Biochemist: Our starting design is a nanobody against a SpoVT-AbrB domain-containing protein from Bacillales.

The target: MQSVYKCKNFTKTGKVLLPSPWRKKFDLLPGRLADLEFEDEDKKILIRKADPKSTENKRLVSDNGSIHIPMELRNLLDLKDQEEYCLFIDEQAKQFILQIMPGKTG

The nanobody: EVQLVESGGGVVQPGGSLRLSCAASGFTFSLFPLYWYRQAAGIERELIASIDTDGYTEYVDSVKGRFTISRDNSENTMYLQMNSLRAEDTGLYYCTANDTLRYWRGLPPKMYWGQGTLVTVSS

The predicted pose of the binder on its target:
Amino acid sequence: MQSVYKCKNFTKTGKVLLPSPWRKKFDLLPGRLADLEFEDEDKKILIRKADPKSTENKRLVSDNGSIHIPMELRNLLDLKDQEEYCLFIDEQAKQFILQIMPGKTG
Amino acid sequence: EVQLVESGGGVVQPGGSLRLSCAASGFTFSLFPLYWYRQAAGIERELIASIDTDGYTEYVDSVKGRFTISRDNSENTMYLQMNSLRAEDTGLYYCTANDTLRYWRGLPPKMYWGQGTLVTVSS
């Protein structure tokens, strides 16, 4: 089951805060590796505990619980500075989902 | 053909320094995120440092403050400066490049690996 946690403007730092307590439930505590998988069908990034055997992008969870979104994934999403993204909680799959919002209505 | 060739490994005393190099060819170096992995005997490979295409770096806690990853896109070379080496840093060090451009073709990314360079820290 997925639920929207929060939508925010993306910043030039390239970082997205992963909210607790779900970071703990998903084993994404500071210093742990996460896999960042791009899903082309819905243009989203899945963020979950790293599988050492996967070829997905691997990022460290920072001390404050944020994670850096690599430039190549930002380009695939067309995620630009100040663009709004939403973070979703997928408790069943133990993952976060990052998805940009469609452009604003005219 | 993609090639990654590590060099700079050797035997060093605890507290010493080494600089590893990874010479790359066969791909557009500046477009690939790069990683250093290491493997101690009896243990799975572990990621220790990464550097992305815009120069953003990350380090695991065990090496943070002691190791510095860098890249020189004009020389197609990645580096790992290792200072304050400890016995637990002993292992085979691999450079890697991740072809995430494959996403544009609907394919999962592919990780390319070097053959490794051995670092031995012994007293």
């Amino acid at each position: 089951m997925q639920s929207v946690y929060k939508c925010k403007n993306f910043t030039k730092t390239g970082k997205v805060l992963l909210p607790s307590p779900w970071r703990k439930k998903f084993d994404l505590l500071p210093g742990r590796l996460a896999d960042l998988e791009f899903e082309d069908e819905d243009k989203k990034i899945l963020i979950r505990k790293a599988d050492p055997k996967s070829t997905e992008n691997k990022r460290l969870v920072s001390d404050n619980g944020s994670i850096h979104i690599p430039m190549e994934l930002r380009n695939l999403l067309d995620l630009k500075d100040q663009e709004e993204y939403c973070l979703f909680i997928d408790e069943q799959a133990k993952q976060f989902i990052l998805q940009i919002m469609p452009g604003k209505t005219g | 053909e993609v090639q990654l060739v590590e060099s700079g490994g050797g035997v060093v005393q605890p507290g010493g320094s080494l600089r590893l190099s990874c010479a790359a060819s066969g791909f557009t170096f500046s477009l690939f995120p790069l990683y250093w992995y290491r493997q101690a005997a009896g243990i799975e490979r572990e990621l220790i440092a990464s550097i992305d295409t815009d120069g953003y770096t990350e380090y695991v806690d065990s090496v943070k403050g002691r190791f510095t990853i860098s890249r020189d896109n004009s020389e197609n070379t990645m580096y790992l400066q290792m200072n304050s080496l400890r016995a637990e840093d002993t292992g085979l060090y691999y450079c890697t490049a991740n072809d995430t451009l494959r996403y544009w073709r609907g394919l999962p990314p592919k990780m390319y690996w070097g053959q490794g360079t051995l670092v031995t820290v012994s007293s």

Numbering each chain sequentially, without an antibody scheme, how does the binder sit?

Structural biologist: The structures and binding outcomes here are all computed, not measured. In CDR3, the binder's Tyr103 lies against target Phe38, Leu73 and Leu76 and hydrogen-bonds to Glu56. Binder Trp104 rests on target Asn75 and Leu76, while binder Asn98 and Pro109 hydrogen-bond to target Thr55.

In CDR2, Asp54 forms a salt bridge with target Arg74, Tyr56 covers target Lys15 and His68, and Glu58 hydrogen-bonds to the backbone of target Leu60. The binder's Pro33 and Thr100 meet target Glu72, and its framework residues Leu47 and Val60 touch target Leu33 and Leu60, respectively.

Biochemist: Take that as the reference, to be replaced whenever a design beats it. Where does D52W stand in binding the target?

Structural biologist: Behind the reference, as predicted. Asp52 in CDR2 only grazes target Arg59, His68, Pro70 and Met71, and with tryptophan no reliable complex emerges. I infer that a large ring is hard to accommodate there, and the swap also removes a negative charge near the arginine.

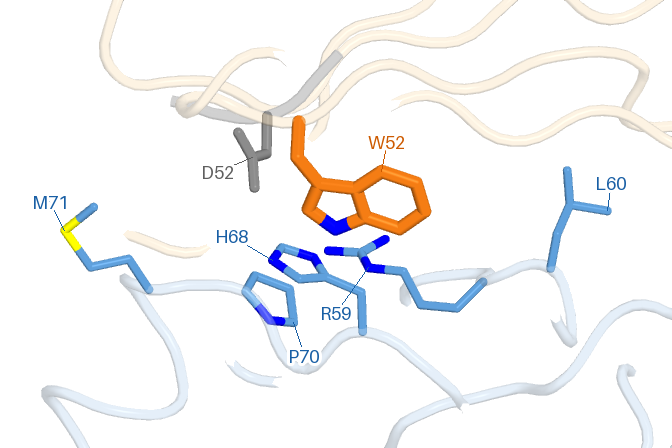
D52W beside target Arg59, His68, Pro70 and Met71, with the old side chain gray, the new one orange and target residues blue. In every panel, a dashed line is a polar contact in that particular model; the text counts only contacts that most of the models share.

Biochemist: Tell me plainly whether D52E helps or harms binding.

Structural biologist: It harms predicted binding. Glutamate keeps the charge, yet the binder's placement becomes uncertain. Since both larger residues lose, this position seems to need a short side chain, however light aspartate's contacts look.

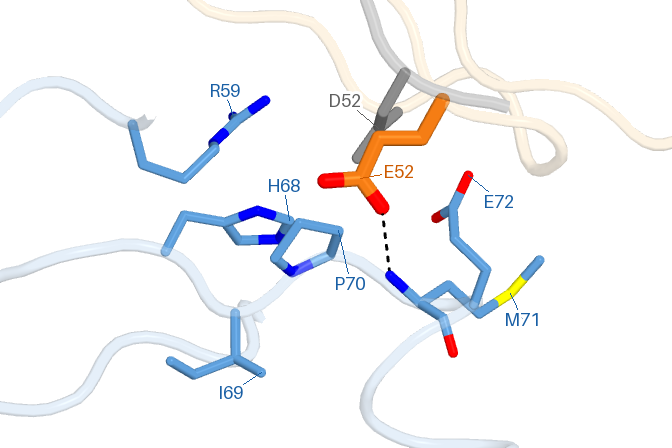
D52E among target Arg59, His68, Pro70, Met71 and Glu72.

Biochemist: Is binding diminished in the Y56N design?

Structural biologist: Yes, it is predicted to be. The binder's tyrosine offers a broad face to target Lys15 and His68, both on strands. Asparagine gives no dependable structure to inspect, but it is probably too small to cover that surface.

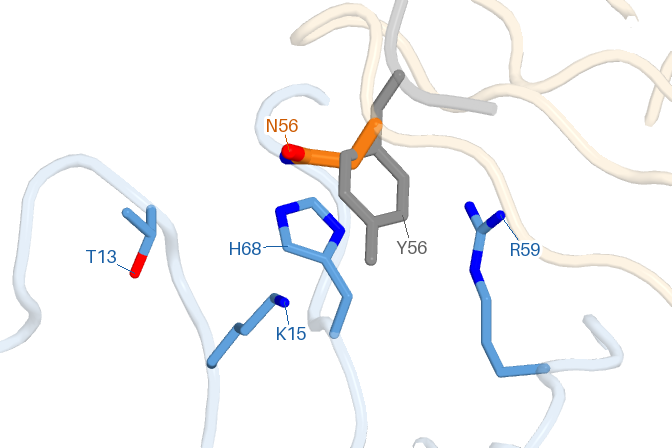
Y56N with target Thr13, Lys15, Arg59 and His68.

Biochemist: Is binding impaired by Y103F?

Structural biologist: Yes, impaired in the prediction, and the docking is left unsettled. Phenylalanine keeps a ring that could meet target Phe38, Leu73 and Leu76, but lacks the hydroxyl that bonds to Glu56. That suggests a polar link to this acid matters.

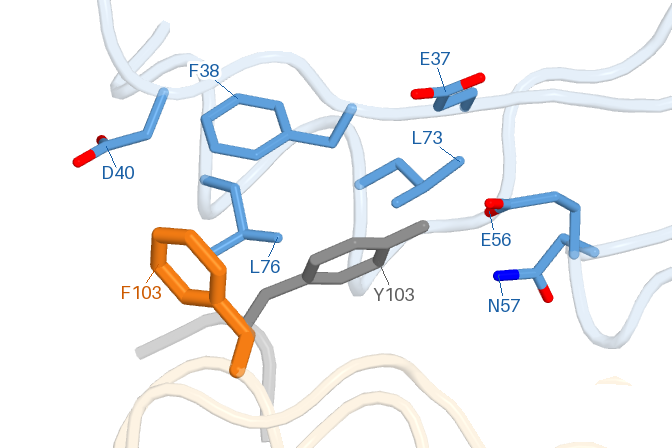
Y103F with target Phe38, Glu56, Leu73 and Leu76.

Biochemist: Would you expect E58S to destabilise the complex?

Structural biologist: Yes, I would expect so. Binder Glu58 both lies against target Leu60 and hydrogen-bonds to its backbone. Serine is probably too short to do the same, though this design has no trustworthy geometry to confirm it.

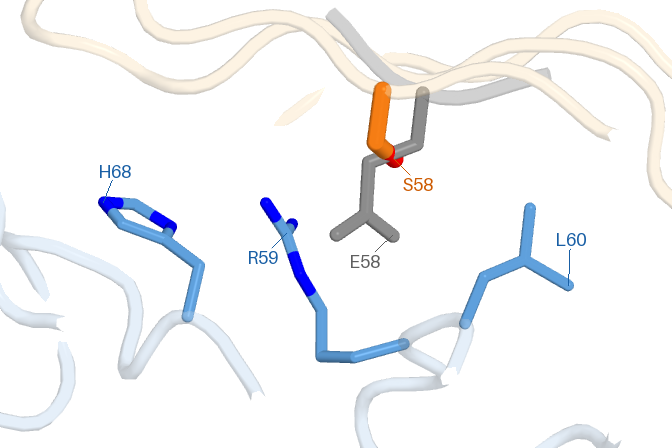
E58S near target Arg59, Leu60 and His68.

Biochemist: Where does N98Y stand relative to the reference?

Structural biologist: Behind it in computed binding. Asn98 in CDR3 hydrogen-bonds to the backbone of Thr55, in a target loop. The tyrosine design cannot be placed with confidence; plausibly the ring is too bulky to stand in for a compact amide.

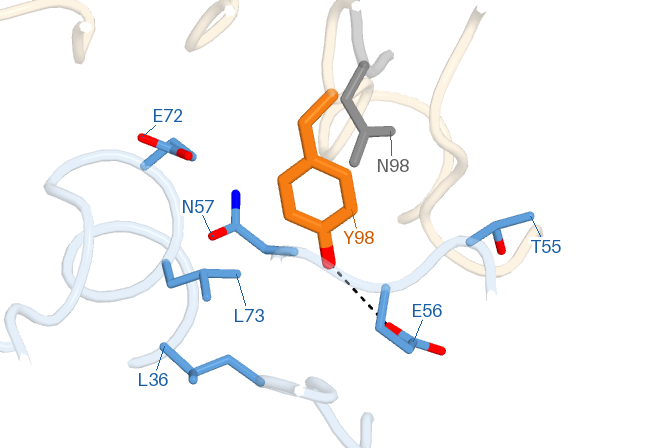
N98Y near target Thr55, Glu56, Asn57 and Glu72.

Biochemist: Does Y103H help or harm?

Structural biologist: It harms modelled binding, and no clear arrangement emerges. Histidine can donate a hydrogen bond, but it is shorter than tyrosine. It may be unable to reach target Glu56 while staying against Phe38.

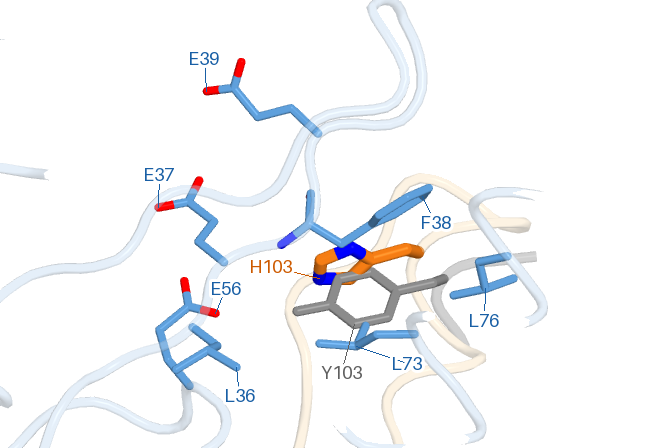
Y103H with target Phe38, Glu56, Leu73 and Leu76.

Biochemist: Is binding diminished by K110E?

Structural biologist: No, it is predicted to be enhanced, so this becomes the reference. Lys110 in CDR3 has no consistent contact with the target, and glutamate merely brushes target Thr55. The charge reversal might alter the loop's shape or wider electrostatics, but the contacts don't explain the gain.

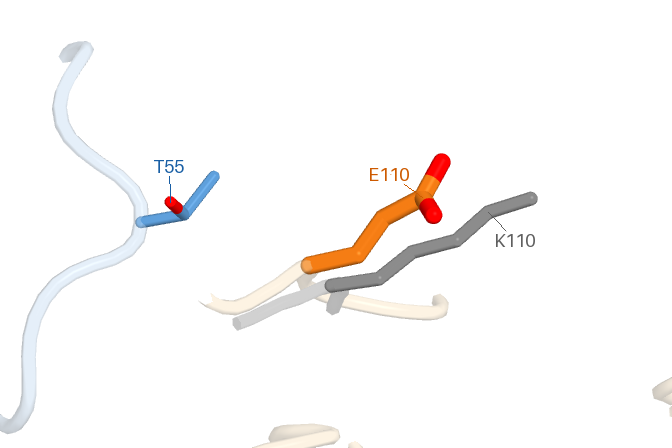
K110E beside target Thr55.

Biochemist: With Glu110 carried forward, is binding impaired by S50G?

Structural biologist: Yes, according to the prediction. Ser50 in CDR2 makes only glancing contact with target Arg59, yet glycine leaves the binding mode in doubt. So little contact hardly accounts for that; perhaps glycine loosens the backbone supporting CDR2.

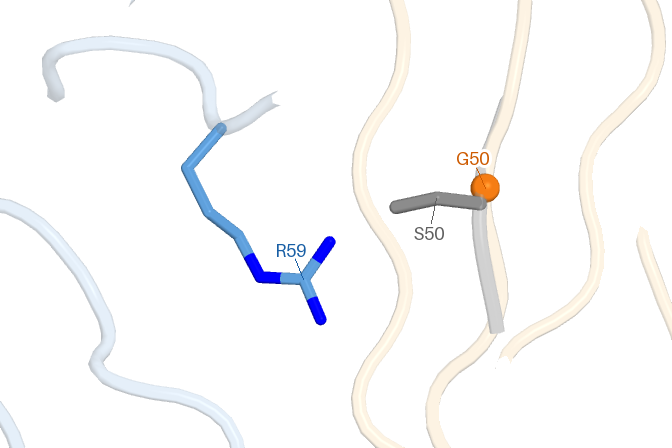
S50G beside target Arg59.

Biochemist: Would you expect Y103Q to destabilise the complex?

Structural biologist: Yes, it is predicted to be less stable. In the current reference, binder Tyr103 has its original contacts plus a hydrogen bond to the backbone of target Phe38. Glutamine still touches target Phe38 and Leu76, but loses Leu73 and both hydrogen bonds, including the one to Glu56.

Around target Glu72, binder Trp104 gains a hydrogen bond, binder Pro33 and Thr53 lose their contacts, and an unfavorable approach by binder Asp52 disappears. The lost polar links at position 103 are a plausible cause, though not the only change.

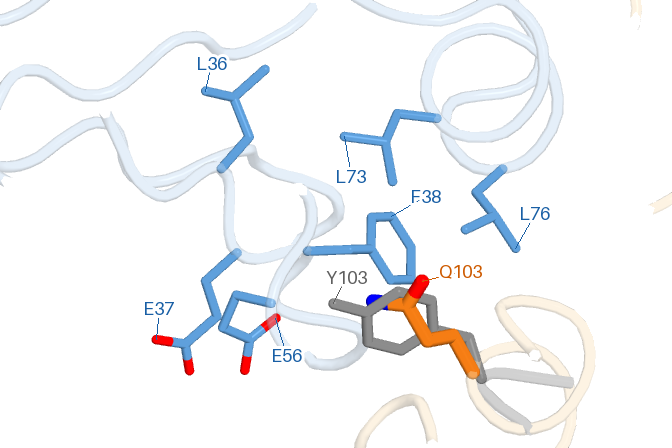
Y103Q with target Phe38, Glu56, Leu73 and Leu76.

Biochemist: Where does W104R stand against the reference?

Structural biologist: Ahead in predicted binding, so it is kept alongside Glu110. Tryptophan and arginine both rest on Leu76 in the target's helix, so that contact doesn't need an aromatic ring. A positive charge may suit a surface bearing target Glu56 and Glu72, but no new salt bridge appears to explain the gain.

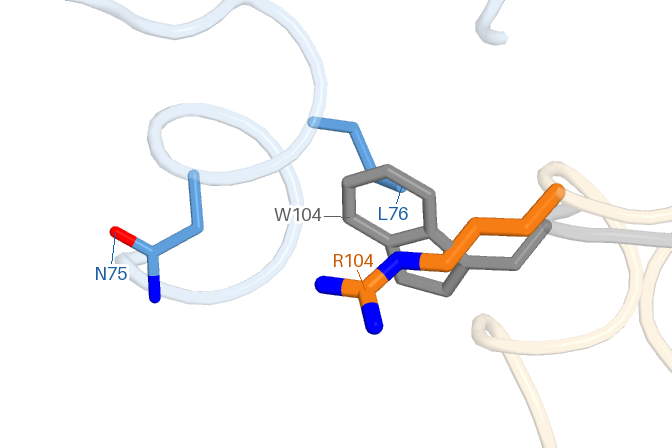
W104R beside target Asn75 and Leu76.

Biochemist: Plainly, does P108D help or harm?

Structural biologist: It harms computed binding. Neither residue at this CDR3 position keeps contact with the target. Elsewhere, binder Glu58 gains a salt bridge to target Arg59, while binder Thr53 loses its hydrogen bond to target Glu72. That exchange doesn't settle the cause; proline's rigidity may help hold the loop in shape.

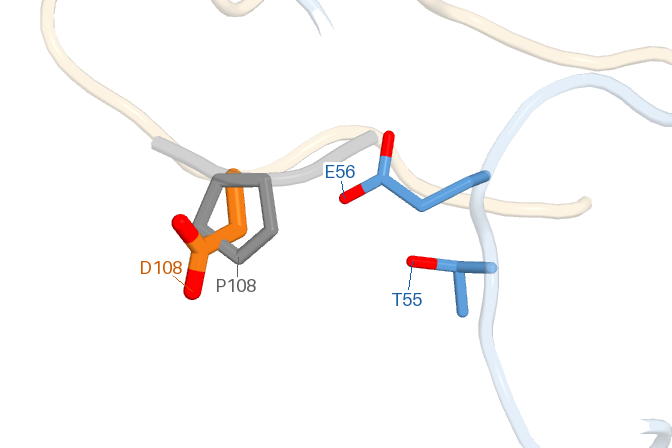
P108D with target Thr55 and Glu56.

Biochemist: Is binding diminished in the M111P design?

Structural biologist: Yes, predicted binding drops. Proline sits more fully against target Thr55 than the binder's methionine does, but Tyr35 in CDR1 loses its hydrogen bond to the backbone of target Lys58. Constraining CDR3 here may buy a local contact at the cost of a more useful one elsewhere.

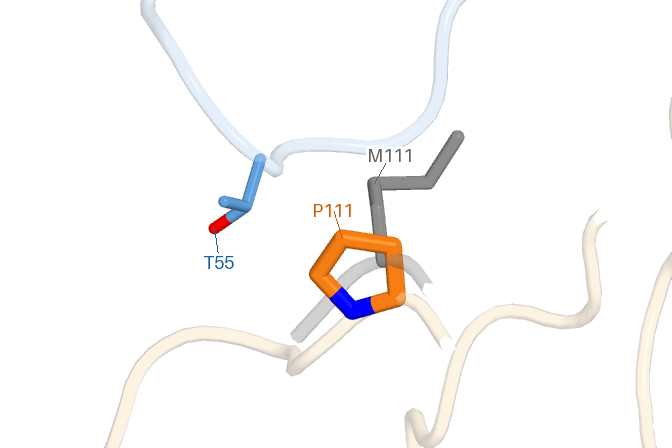
M111P beside target Thr55.

Biochemist: Is binding impaired by E58V?

Structural biologist: Yes, and the predicted loss is large. Valine still lies against target Leu60, but its side chain cannot hydrogen-bond to the backbone. Binder Leu47 also loses its packing against target Lys58, as does binder Pro109 against target Thr55. Binder Asp52 gains a hydrogen bond to target His68, but binder Asp61 comes close to another acid, target Asp63. Taken with the serine swap, this suggests that glutamate's backbone bond helps position the whole binder.

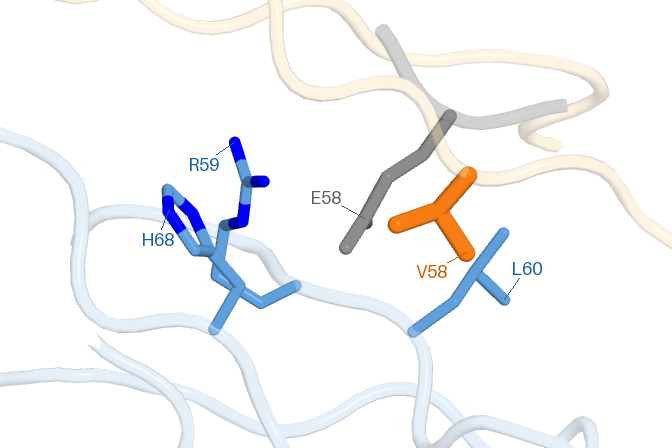
E58V near target Arg59, Leu60 and His68.

Biochemist: Would you expect Y103R to destabilise the complex?

Structural biologist: No, it is predicted to stabilise it, and this becomes the reference. Arginine gives up tyrosine's contacts with target Leu73 and Leu76 and the bond to Phe38's backbone. It still lies against Phe38, now also meets Glu72, and forms salt bridges with both Glu56 and Glu72.

Binder Asp52 no longer sits close to target Glu72, and gains a salt bridge to Arg59 and a hydrogen bond to Met71's backbone. Binder Tyr35 trades a hydrogen bond with target Asn57 for packing against Lys58, and binder Pro33 leaves target Glu72. I infer that arginine's length and charge let it engage both acids, a combination that phenylalanine, histidine and glutamine lack.

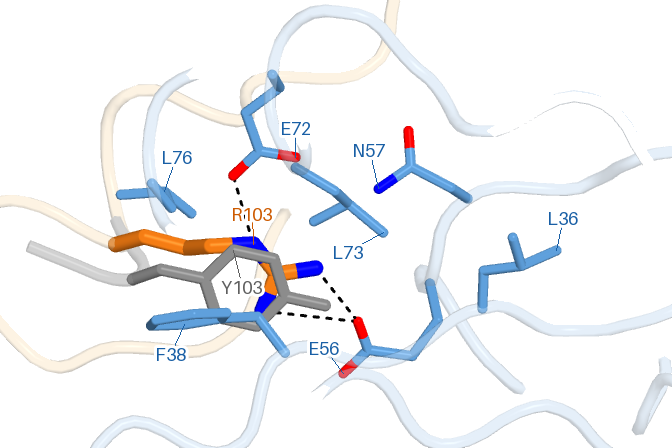
Y103R with target Phe38, Glu56, Glu72, Leu73 and Leu76.

Biochemist: And where does Y35W stand relative to that reference?

Structural biologist: Far behind in predicted binding. Binder Tyr35 lies against target Lys58 and hydrogen-bonds to its backbone, whereas tryptophan rests on Asn57. Target Glu72 loses its packing with binder Thr100 and Arg103, along with the latter's salt bridge. It regains binder Pro33, but is again near the like charge of binder Asp52, which now touches target Pro70. The larger ring seems both to remove an anchor and to upset the charge pairing.

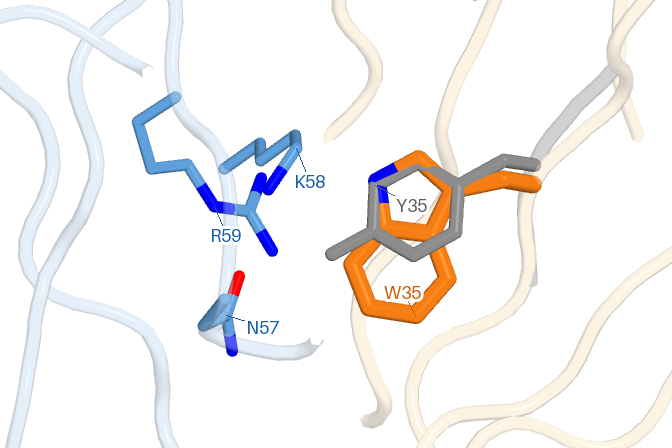
Y35W beside target Asn57, Lys58 and Arg59.

Biochemist: Which design comes out best overall?

Structural biologist: The one carrying Y103R, W104R and K110E, which is predicted to bind far better than the start and has a confidently modelled interface.

Its sequence: EVQLVESGGGVVQPGGSLRLSCAASGFTFSLFPLYWYRQAAGIERELIASIDTDGYTEYVDSVKGRFTISRDNSENTMYLQMNSLRAEDTGLYYCTANDTLRRRRGLPPEMYWGQGTLVTVSS

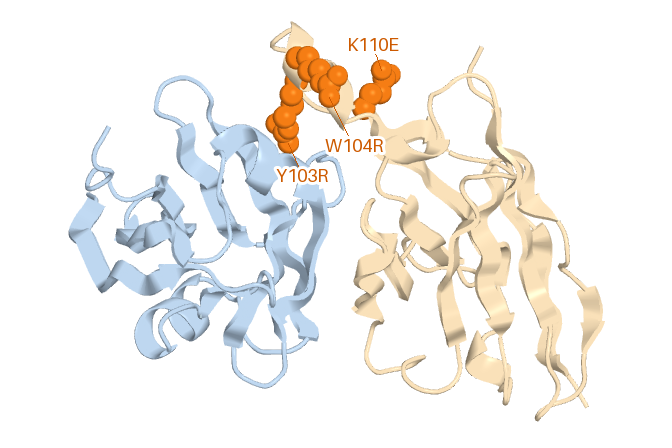
The whole final complex, with the target pale blue, the binder pale orange and the side chains changed by Y103R, W104R and K110E as orange spheres.

Biochemist: So what does this target want from a binder?

Structural biologist: The predictions favor well-placed complementary charges: a long, positive side chain at binder position 103, lying on target Phe38 and bridging Glu56 and Glu72, and a short acid at binder position 52, facing target Arg59. They also favor hydrogen bonds to the target's backbone, from binder Tyr35, Glu58 and Asn98 to target Lys58, Leu60 and Thr55, respectively. Binder Tyr56 supplies aromatic cover for target Lys15 and His68. Arg104 and Glu110 are preferred in the binder too, for less clear reasons.

On the binder, they argue against extra bulk at 35, 52 and 98, shorter side chains at 56 and 58, and residues at 103 that lose the link to target Glu56. They also advise care with swaps that alter backbone freedom: glycine at 50, proline at 111 and the removal of Pro108 each lower predicted binding, although the original residues make little or no contact with the target.